Q: Here are the two sequences.

The target, an archaeal PIN domain-containing protein: MSESRRREWLVIPDTNFLLVPGQFGVDIIDELHRILDVKFKVVVPNVVLDELNIIERKSWRRDLMAVKMAKKLAERFETVKIGRFGERPIDDHILDFAVKNERVIVCTNDKGLKKRLRERGIPVVHLRSKKILELEGMVE

The starting minibinder, 77 residues long: GKERRLRELEAMMDASLERLLAFIAEMDRRDRQIERAGGPDMPEQLAALQAYADRMHEELEAEFLRIHDEYRAVERQ

The predicted pose of the binder on its target:
Amino acid sequence: MSESRRREWLVIPDTNFLLVPGQFGVDIIDELHRILDVKFKVVVPNVVLDELNIIERKSWRRDLMAVKMAKKLAERFETVKIGRFGERPIDDHILDFAVKNERVIVCTNDKGLKKRLRERGIPVVHLRSKKILELEGMVE
Amino acid sequence: GKERRLRELEAMMDASLERLLAFIAEMDRRDRQIERAGGPDMPEQLAALQAYADRMHEELEAEFLRIHDEYRAVERQ
Repeated sequence: MSESRRREWLVIPDTNFLLVPGQFGVDIIDELHRILDVKFKVVVPNVVLDELNIIERKSWRRDLMAVKMAKKLAERFETVKIGRFGERPIDDHILDFAVKNERVIVCTNDKGLKKRLRERGIPVVHLRSKKILELEGMVE
Repeated sequence: GKERRLRELEAMMDASLERLLAFIAEMDRRDRQIERAGGPDMPEQLAALQAYADRMHEELEAEFLRIHDEYRAVERQ
């Protein structure tokens, strides 16, 4: 119990979660530090970066700005390869990675992905009220 | 030339995005300070901060969009 609190957790944002700062003006990194009582490192999946690049090409005005902000934020973190973009749905890649690894927290606002992760006991962080992050599940 | 100007505009867009991210972080810090302090004035303080944050966020967005519009105009030349 206390040993797992000392070990570093991986925090995995999905694509829509990285768009939050530009869409809602929320500092998701500071919020993560506020709500997580464990040592953690944010790591961005390669397939999420690939999706951001696709969204960028289709985006206009405020949506384009939000994607560029998400990409700039992601540059601050390590990338992890979890699959090939287009081979499978990104949600499947994220779920498989989270199940394969013991200390993973997933950040997502997608109710379907959240349900699948929680059914497997994987803690989830999501945006509530367009202003704050909330943790569902136990991070010990 | 054109390539030099495009690189300058890219740097300006990058700086604009950094300012917007820093502003978001500052507004989040102020919001939490107000919440921690609490008290009877908290709802008014949060509403005032939100109004300020919304206004300044729009101005910073407009700055980015102006730089991006110029980038697109130079790119088409």

Where do they meet?

A: Two binder helices lie against a mostly helical site. The target offers nonpolar Pro21, Leu64, Met65 and Met69, acidic Asp27, Asp30 and Glu31, and basic Arg61, Arg62, Lys68 and Lys72. All structures and binding effects here are predicted from modelled interfaces, not measured.

Q: Could Ile24→Glu give the binder a tighter hold?

A: No, the predicted hold is far looser. Ile24, on the first helix, rests against target Pro21, Gly25, Val26 and Asp27. The mutant cannot be placed reliably, probably because it puts a negative charge on a largely nonpolar patch beside an aspartate.

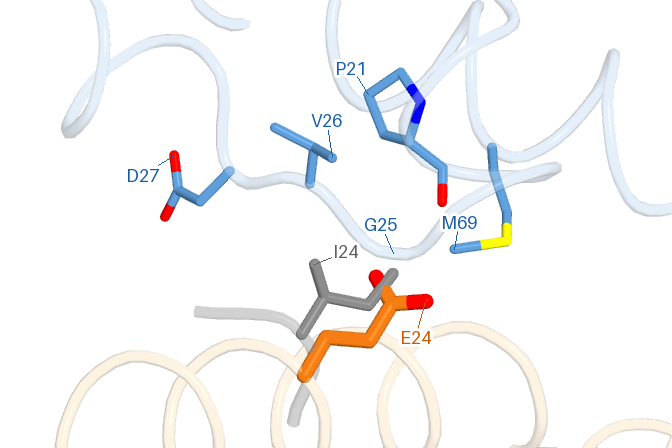
Ile24→Glu beside target Pro21, Val26 and Asp27, with the old side chain gray, the new one orange and target residues blue. Dashes in these pictures mark polar contacts in a single prediction; the text counts only contacts that most of the models share.

Q: Is my colleague right that Glu18→Trp/Ala25→Asn binds more poorly?

A: Yes, predicted binding is weaker. Trp18 still touches target Lys72 but lacks the glutamate's salt bridges to Lys72 and Arg76. Asn25 adds hydrogen bonds to target Asp27 and Asp30. Either swap could be responsible.

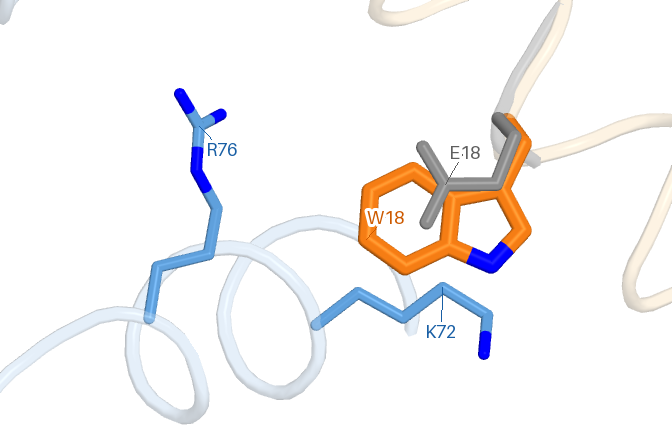
Glu18→Trp with target Lys72 and Arg76.

Q: Is Leu20→His expected to increase affinity?

A: Yes, an increase is expected, and this becomes the working design. Both side chains lie against target Met65 and Met69, while target Lys131 trades a hydrogen bond with binder Gln50 for a salt bridge with binder Asp31. The local contacts don't explain the gain.

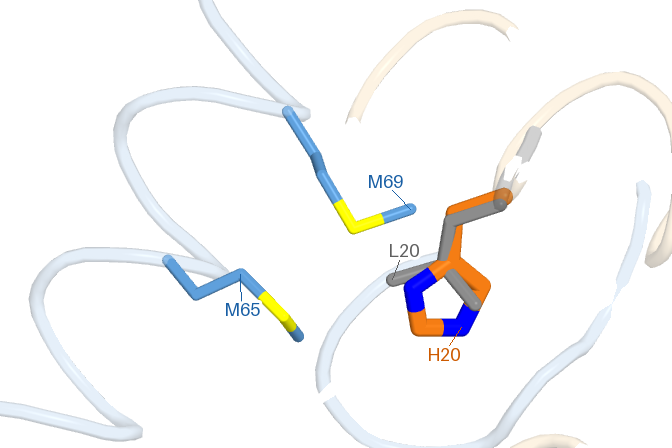
Leu20→His with target Met65 and Met69.

Q: Could Glu18→Thr tighten the working design's hold?

A: No, the modelled hold stays similar, so the swap isn't kept. Thr18 hydrogen-bonds to target Lys72 in place of the glutamate's salt bridges, suggesting those are dispensable.

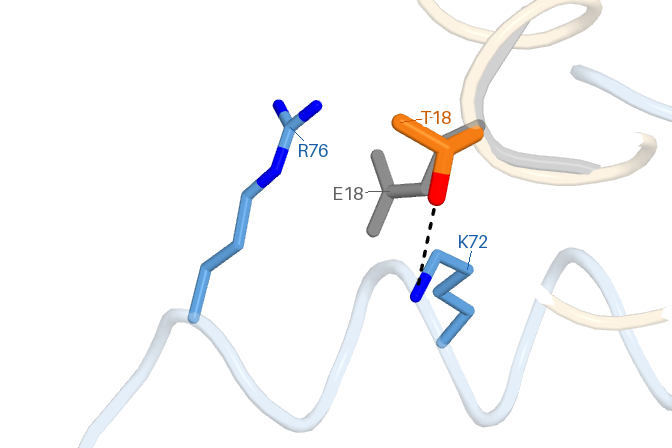
Glu18→Thr beside target Lys72 and Arg76.

Q: Does His20→Asp/Phe64→Val bind more poorly than the working design?

A: Yes, far more poorly in the predictions, with no dependable bound arrangement. His20 meets the two target methionines, and Phe64, on the second helix, meets target Met65 and Lys68. A charge against nonpolar surface and a lost ring could both hurt.

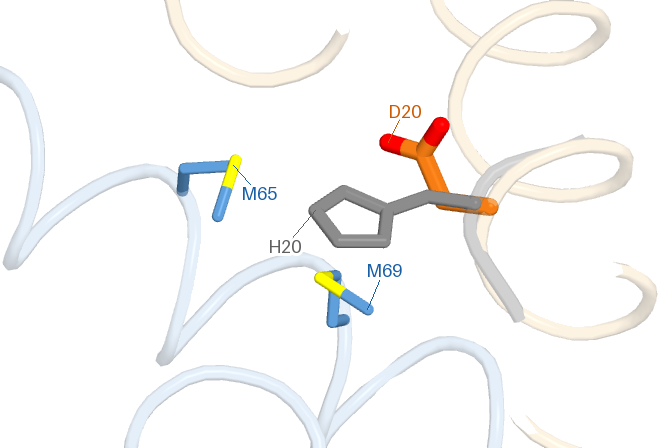
His20→Asp laid onto the earlier design's pose, with target Met65 and Met69.

Q: Should Ile24→Met raise affinity?

A: No, a decrease is expected. Methionine keeps target Pro21 and Gly25 and reaches Met69, but leaves Val26 and Asp27. Branched isoleucine may fit this loop better than a flexible chain does.

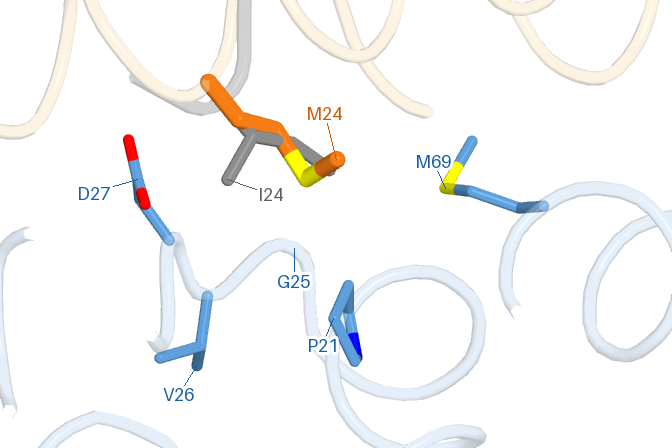
Ile24→Met among target Pro21, Gly25, Val26, Asp27 and Met69.

Q: Could Asp14→Ala give a firmer grip?

A: No, the computed grip is looser. Asp14, on the first helix, forms a salt bridge with target Lys72, which alanine only grazes. That charge pair probably matters.

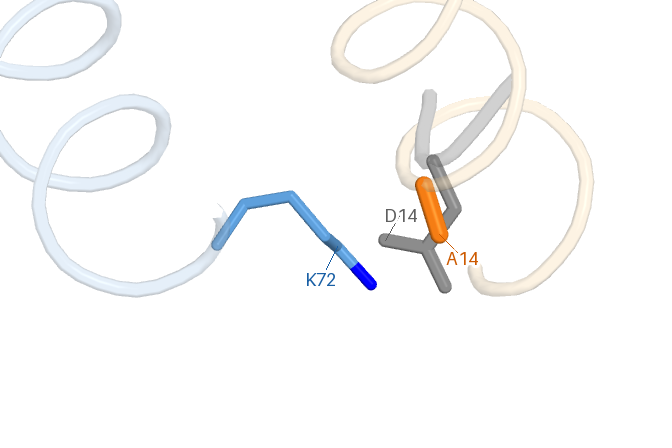
Asp14→Ala with target Lys72.

Q: My colleague suspects Asp14→Lys/His68→Phe weakens binding. What is your view?

A: Predicted binding is far weaker, and the mutant's placement is uncertain. Lys14 might repel target Lys72, but the second swap also alters a ring resting on target Leu64, so the blame can't be assigned.

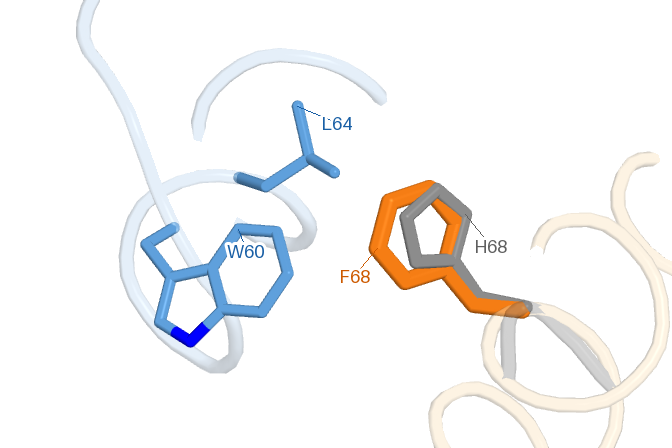
His68→Phe laid onto the earlier design's pose, with target Trp60 and Leu64.

Q: Is higher affinity expected from Ala25→Tyr?

A: No, a large decrease is expected. Ala25 only brushes target Asp27 and Asp30, whereas tyrosine presses on Asp27 and hydrogen-bonds to target Arg76. Binder Glu18 loses its bridge to that arginine, and binder Ile24 loses target Pro21. The bulk seems to displace its neighbours.

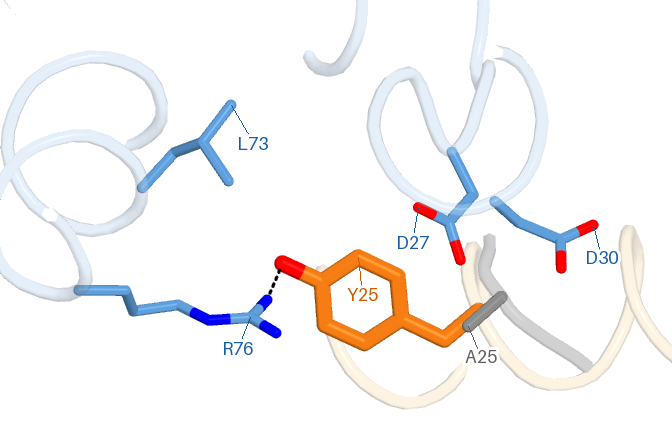
Ala25→Tyr among target Asp27, Asp30, Leu73 and Arg76.

Q: Could Leu60→Tyr tighten the hold?

A: Yes, a tighter hold is predicted, and Tyr60 joins His20 in the working design. Leucine has no stable target contact here, and tyrosine just skims target Met65. The benefit may be indirect, since binder Leu17 now reaches target Met69.

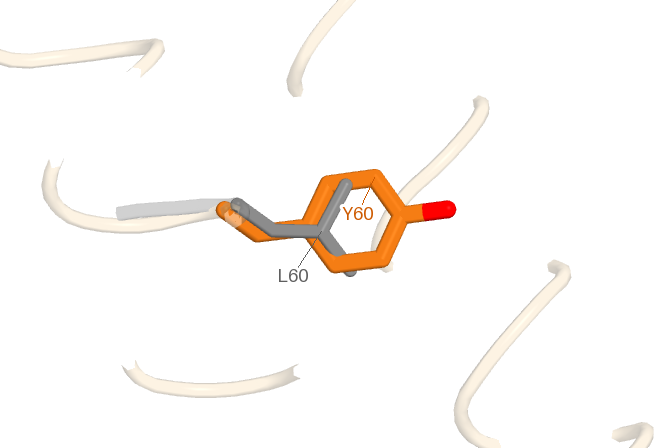
Leu60→Tyr, with no target residue near enough to draw.

Q: Would you expect Leu17→Ile/Leu65→Ile to bind more poorly?

A: No, it is predicted to bind more strongly, and both swaps are kept. Ile17 retains target Lys68 and Met69 but releases Lys72, and Ile65 stays on target Arg61. That arginine also gains contact with binder Phe64 and a backbone hydrogen bond with binder His68. The helices may seat better, though neither swap can be credited alone.

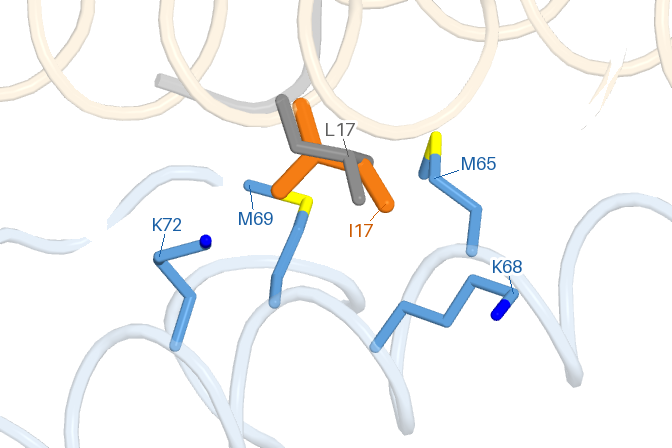
Leu17→Ile with target Met65, Lys68, Met69 and Lys72.

Q: Is Gln50→His expected to improve affinity?

A: No, little change is expected, and Gln50 stays. Histidine gives up the contact with target Lys131, which pairs with binder Asp54 instead, perhaps compensating.

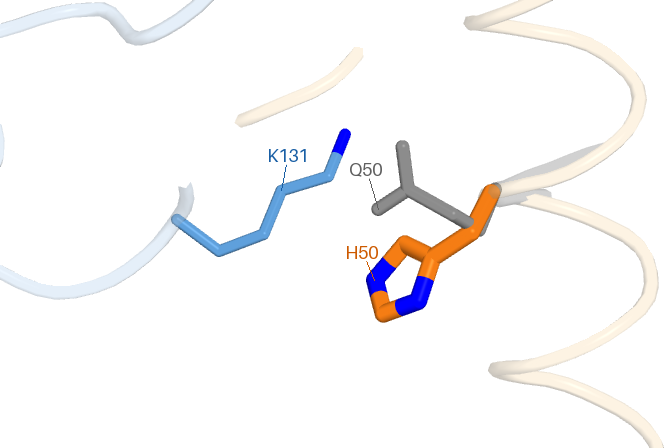
Gln50→His with target Lys131.

Q: Could Phe64→Leu strengthen the grip?

A: No, the modelled grip is far looser. The ring spans target Arg61, Leu64, Met65 and Lys68, while leucine reaches only Met65. Binder His57 and His68 also lose their hydrogen bonds to the target backbone, suggesting that the ring anchors the second helix.

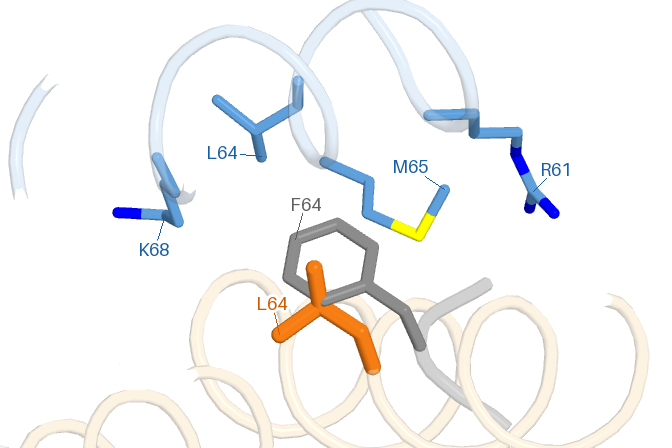
Phe64→Leu among target Arg61, Leu64, Met65 and Lys68.

Q: Is Glu18→Thr/Asp28→Ala a poorer binder, as my colleague thinks?

A: No, predicted binding is stronger, and both swaps enter the working design. Asp28 sits near target Asp27, Asp30 and Glu31, all negative like itself. Alanine nestles against the first two without that repulsion, while Thr18 hardly meets target Lys72. Since Glu18→Thr alone made little difference earlier, Ala28 is the likelier cause.

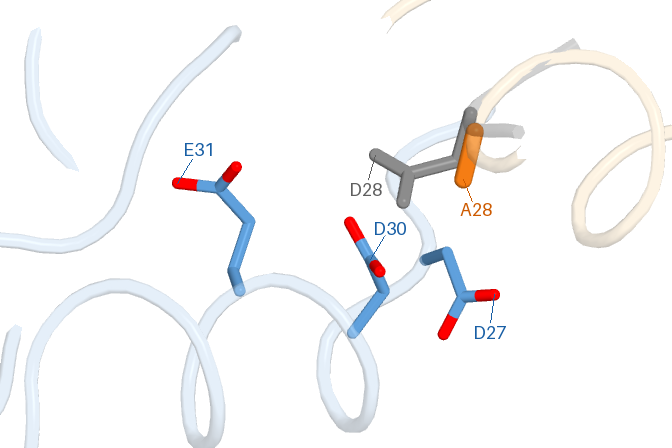
Asp28→Ala beside target Asp27, Asp30 and Glu31.

Q: Should Tyr60→Phe/Glu61→Asp increase affinity?

A: No real change is expected, and neither swap is kept. Phe60 still skims target Met65, and Asp61 preserves the salt bridge to target Arg62. The hydroxyl and the acid's length appear unimportant.

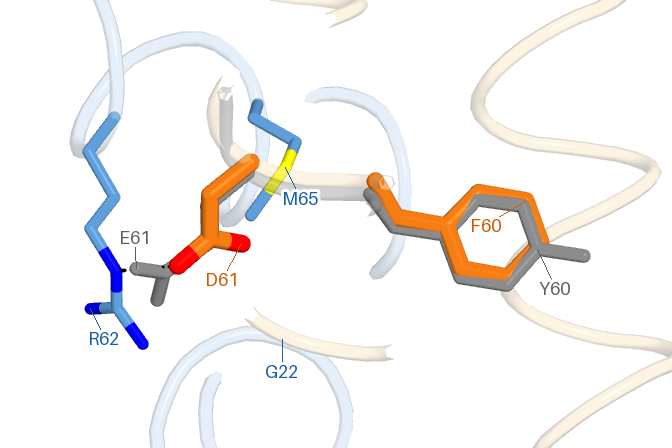
Tyr60→Phe/Glu61→Asp with target Gly22, Arg62 and Met65.

Q: Could His20→Trp/Asp69→Trp give a tighter hold?

A: No, the predicted hold is much looser. Trp20 still meets both target methionines, but Trp69 forfeits a salt bridge to target Arg61, and binder His57 comes away from target Gly22. Crowding, the lost charge pair or both may be responsible.

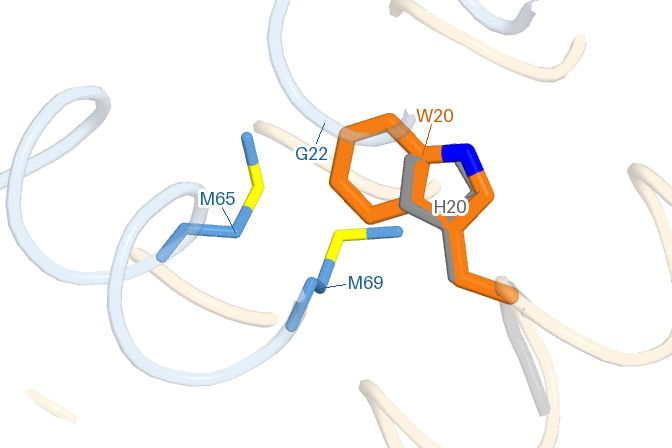
His20→Trp with target Gly22, Met65 and Met69.

Q: Does Thr18→Tyr/Arg72→Lys bind less well than the working design?

A: No, computed binding is comparable, and the working design stands. Either residue at 18 only grazes target Lys72, and binder Arg72 has just a faint contact with target Trp60 to lose. Binder Asp14 loses its salt bridge too, so that pair may not always be essential.

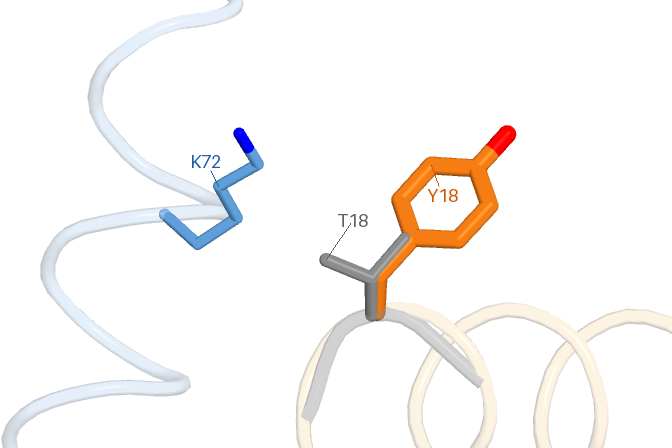
Thr18→Tyr beside target Lys72.

Q: Is Leu21→Lys expected to raise affinity?

A: No, a large decrease is expected. Leu21 lies against target Met69 and Lys72, whereas lysine merely brushes target Leu73, and binder Asp14, Ile17 and Ile24 lose contacts as well. A positive charge probably suits neither the methionine nor the target's own lysine.

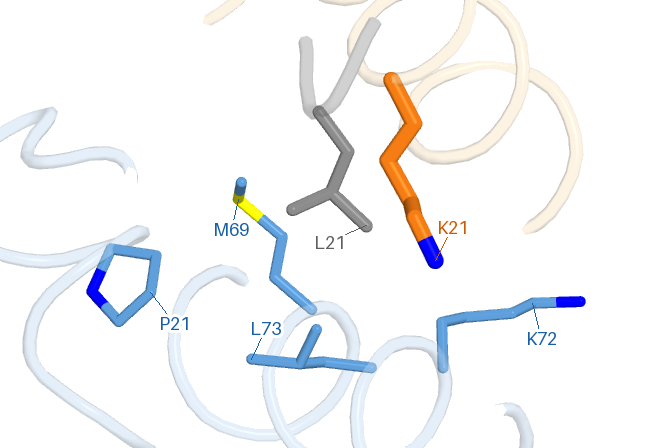
Leu21→Lys among target Pro21, Met69, Lys72 and Leu73.

Q: Could Leu21→Tyr/Phe64→Ala make the hold firmer?

A: No, a far looser hold is predicted. Tyr21 leaves target Lys72, touches Pro21 and hydrogen-bonds to the backbone of Met69, while Ala64 keeps only target Met65. Given Phe64→Leu, the missing ring could be enough to explain this, so the tyrosine's effect is unknown.

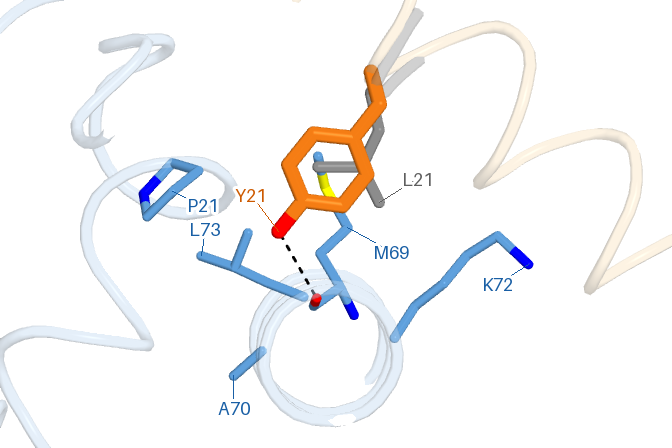
Leu21→Tyr with target Pro21, Met69 and Lys72.

Q: Which design comes out best overall?

A: The one carrying Leu17→Ile/Glu18→Thr/Leu20→His/Asp28→Ala/Leu60→Tyr/Leu65→Ile. It is predicted to bind far better than the start, with a confidently modelled interface.

Its sequence is: GKERRLRELEAMMDASITRHLAFIAEMARRDRQIERAGGPDMPEQLAALQAYADRMHEEYEAEFIRIHDEYRAVERQ

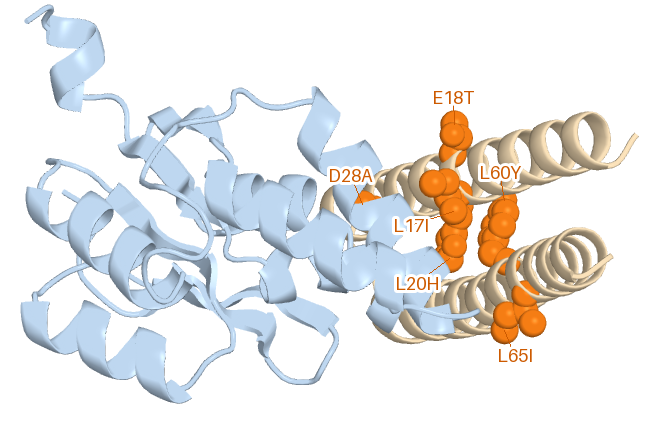
The final complex, with the target pale blue, the binder pale orange and side chains that differ from the start as orange spheres.

Q: What does this target want from a binder?

A: The predictions favor a well-fitted, largely nonpolar centre. On the binder's first helix, that means branched Ile24 against the target's Gly25 to Asp27 loop, with Ile17, Leu21 and the more polar His20 around target Met69. On the second, it means aromatic Phe64, supported by hydrogen bonds from His57 and His68 to the target backbone. A ring at binder position 60 also seems helpful.

Around that centre, they favor binder acids at 14, 61 and 69, facing target Lys72, Arg62 and Arg61 respectively, and a small neutral residue at 28 beside the target's acidic patch. Binder positions 18 and 50 look more forgiving. The things to avoid are lysine at 21, glutamate at 24, bulk at 25 and a smaller side chain at 64.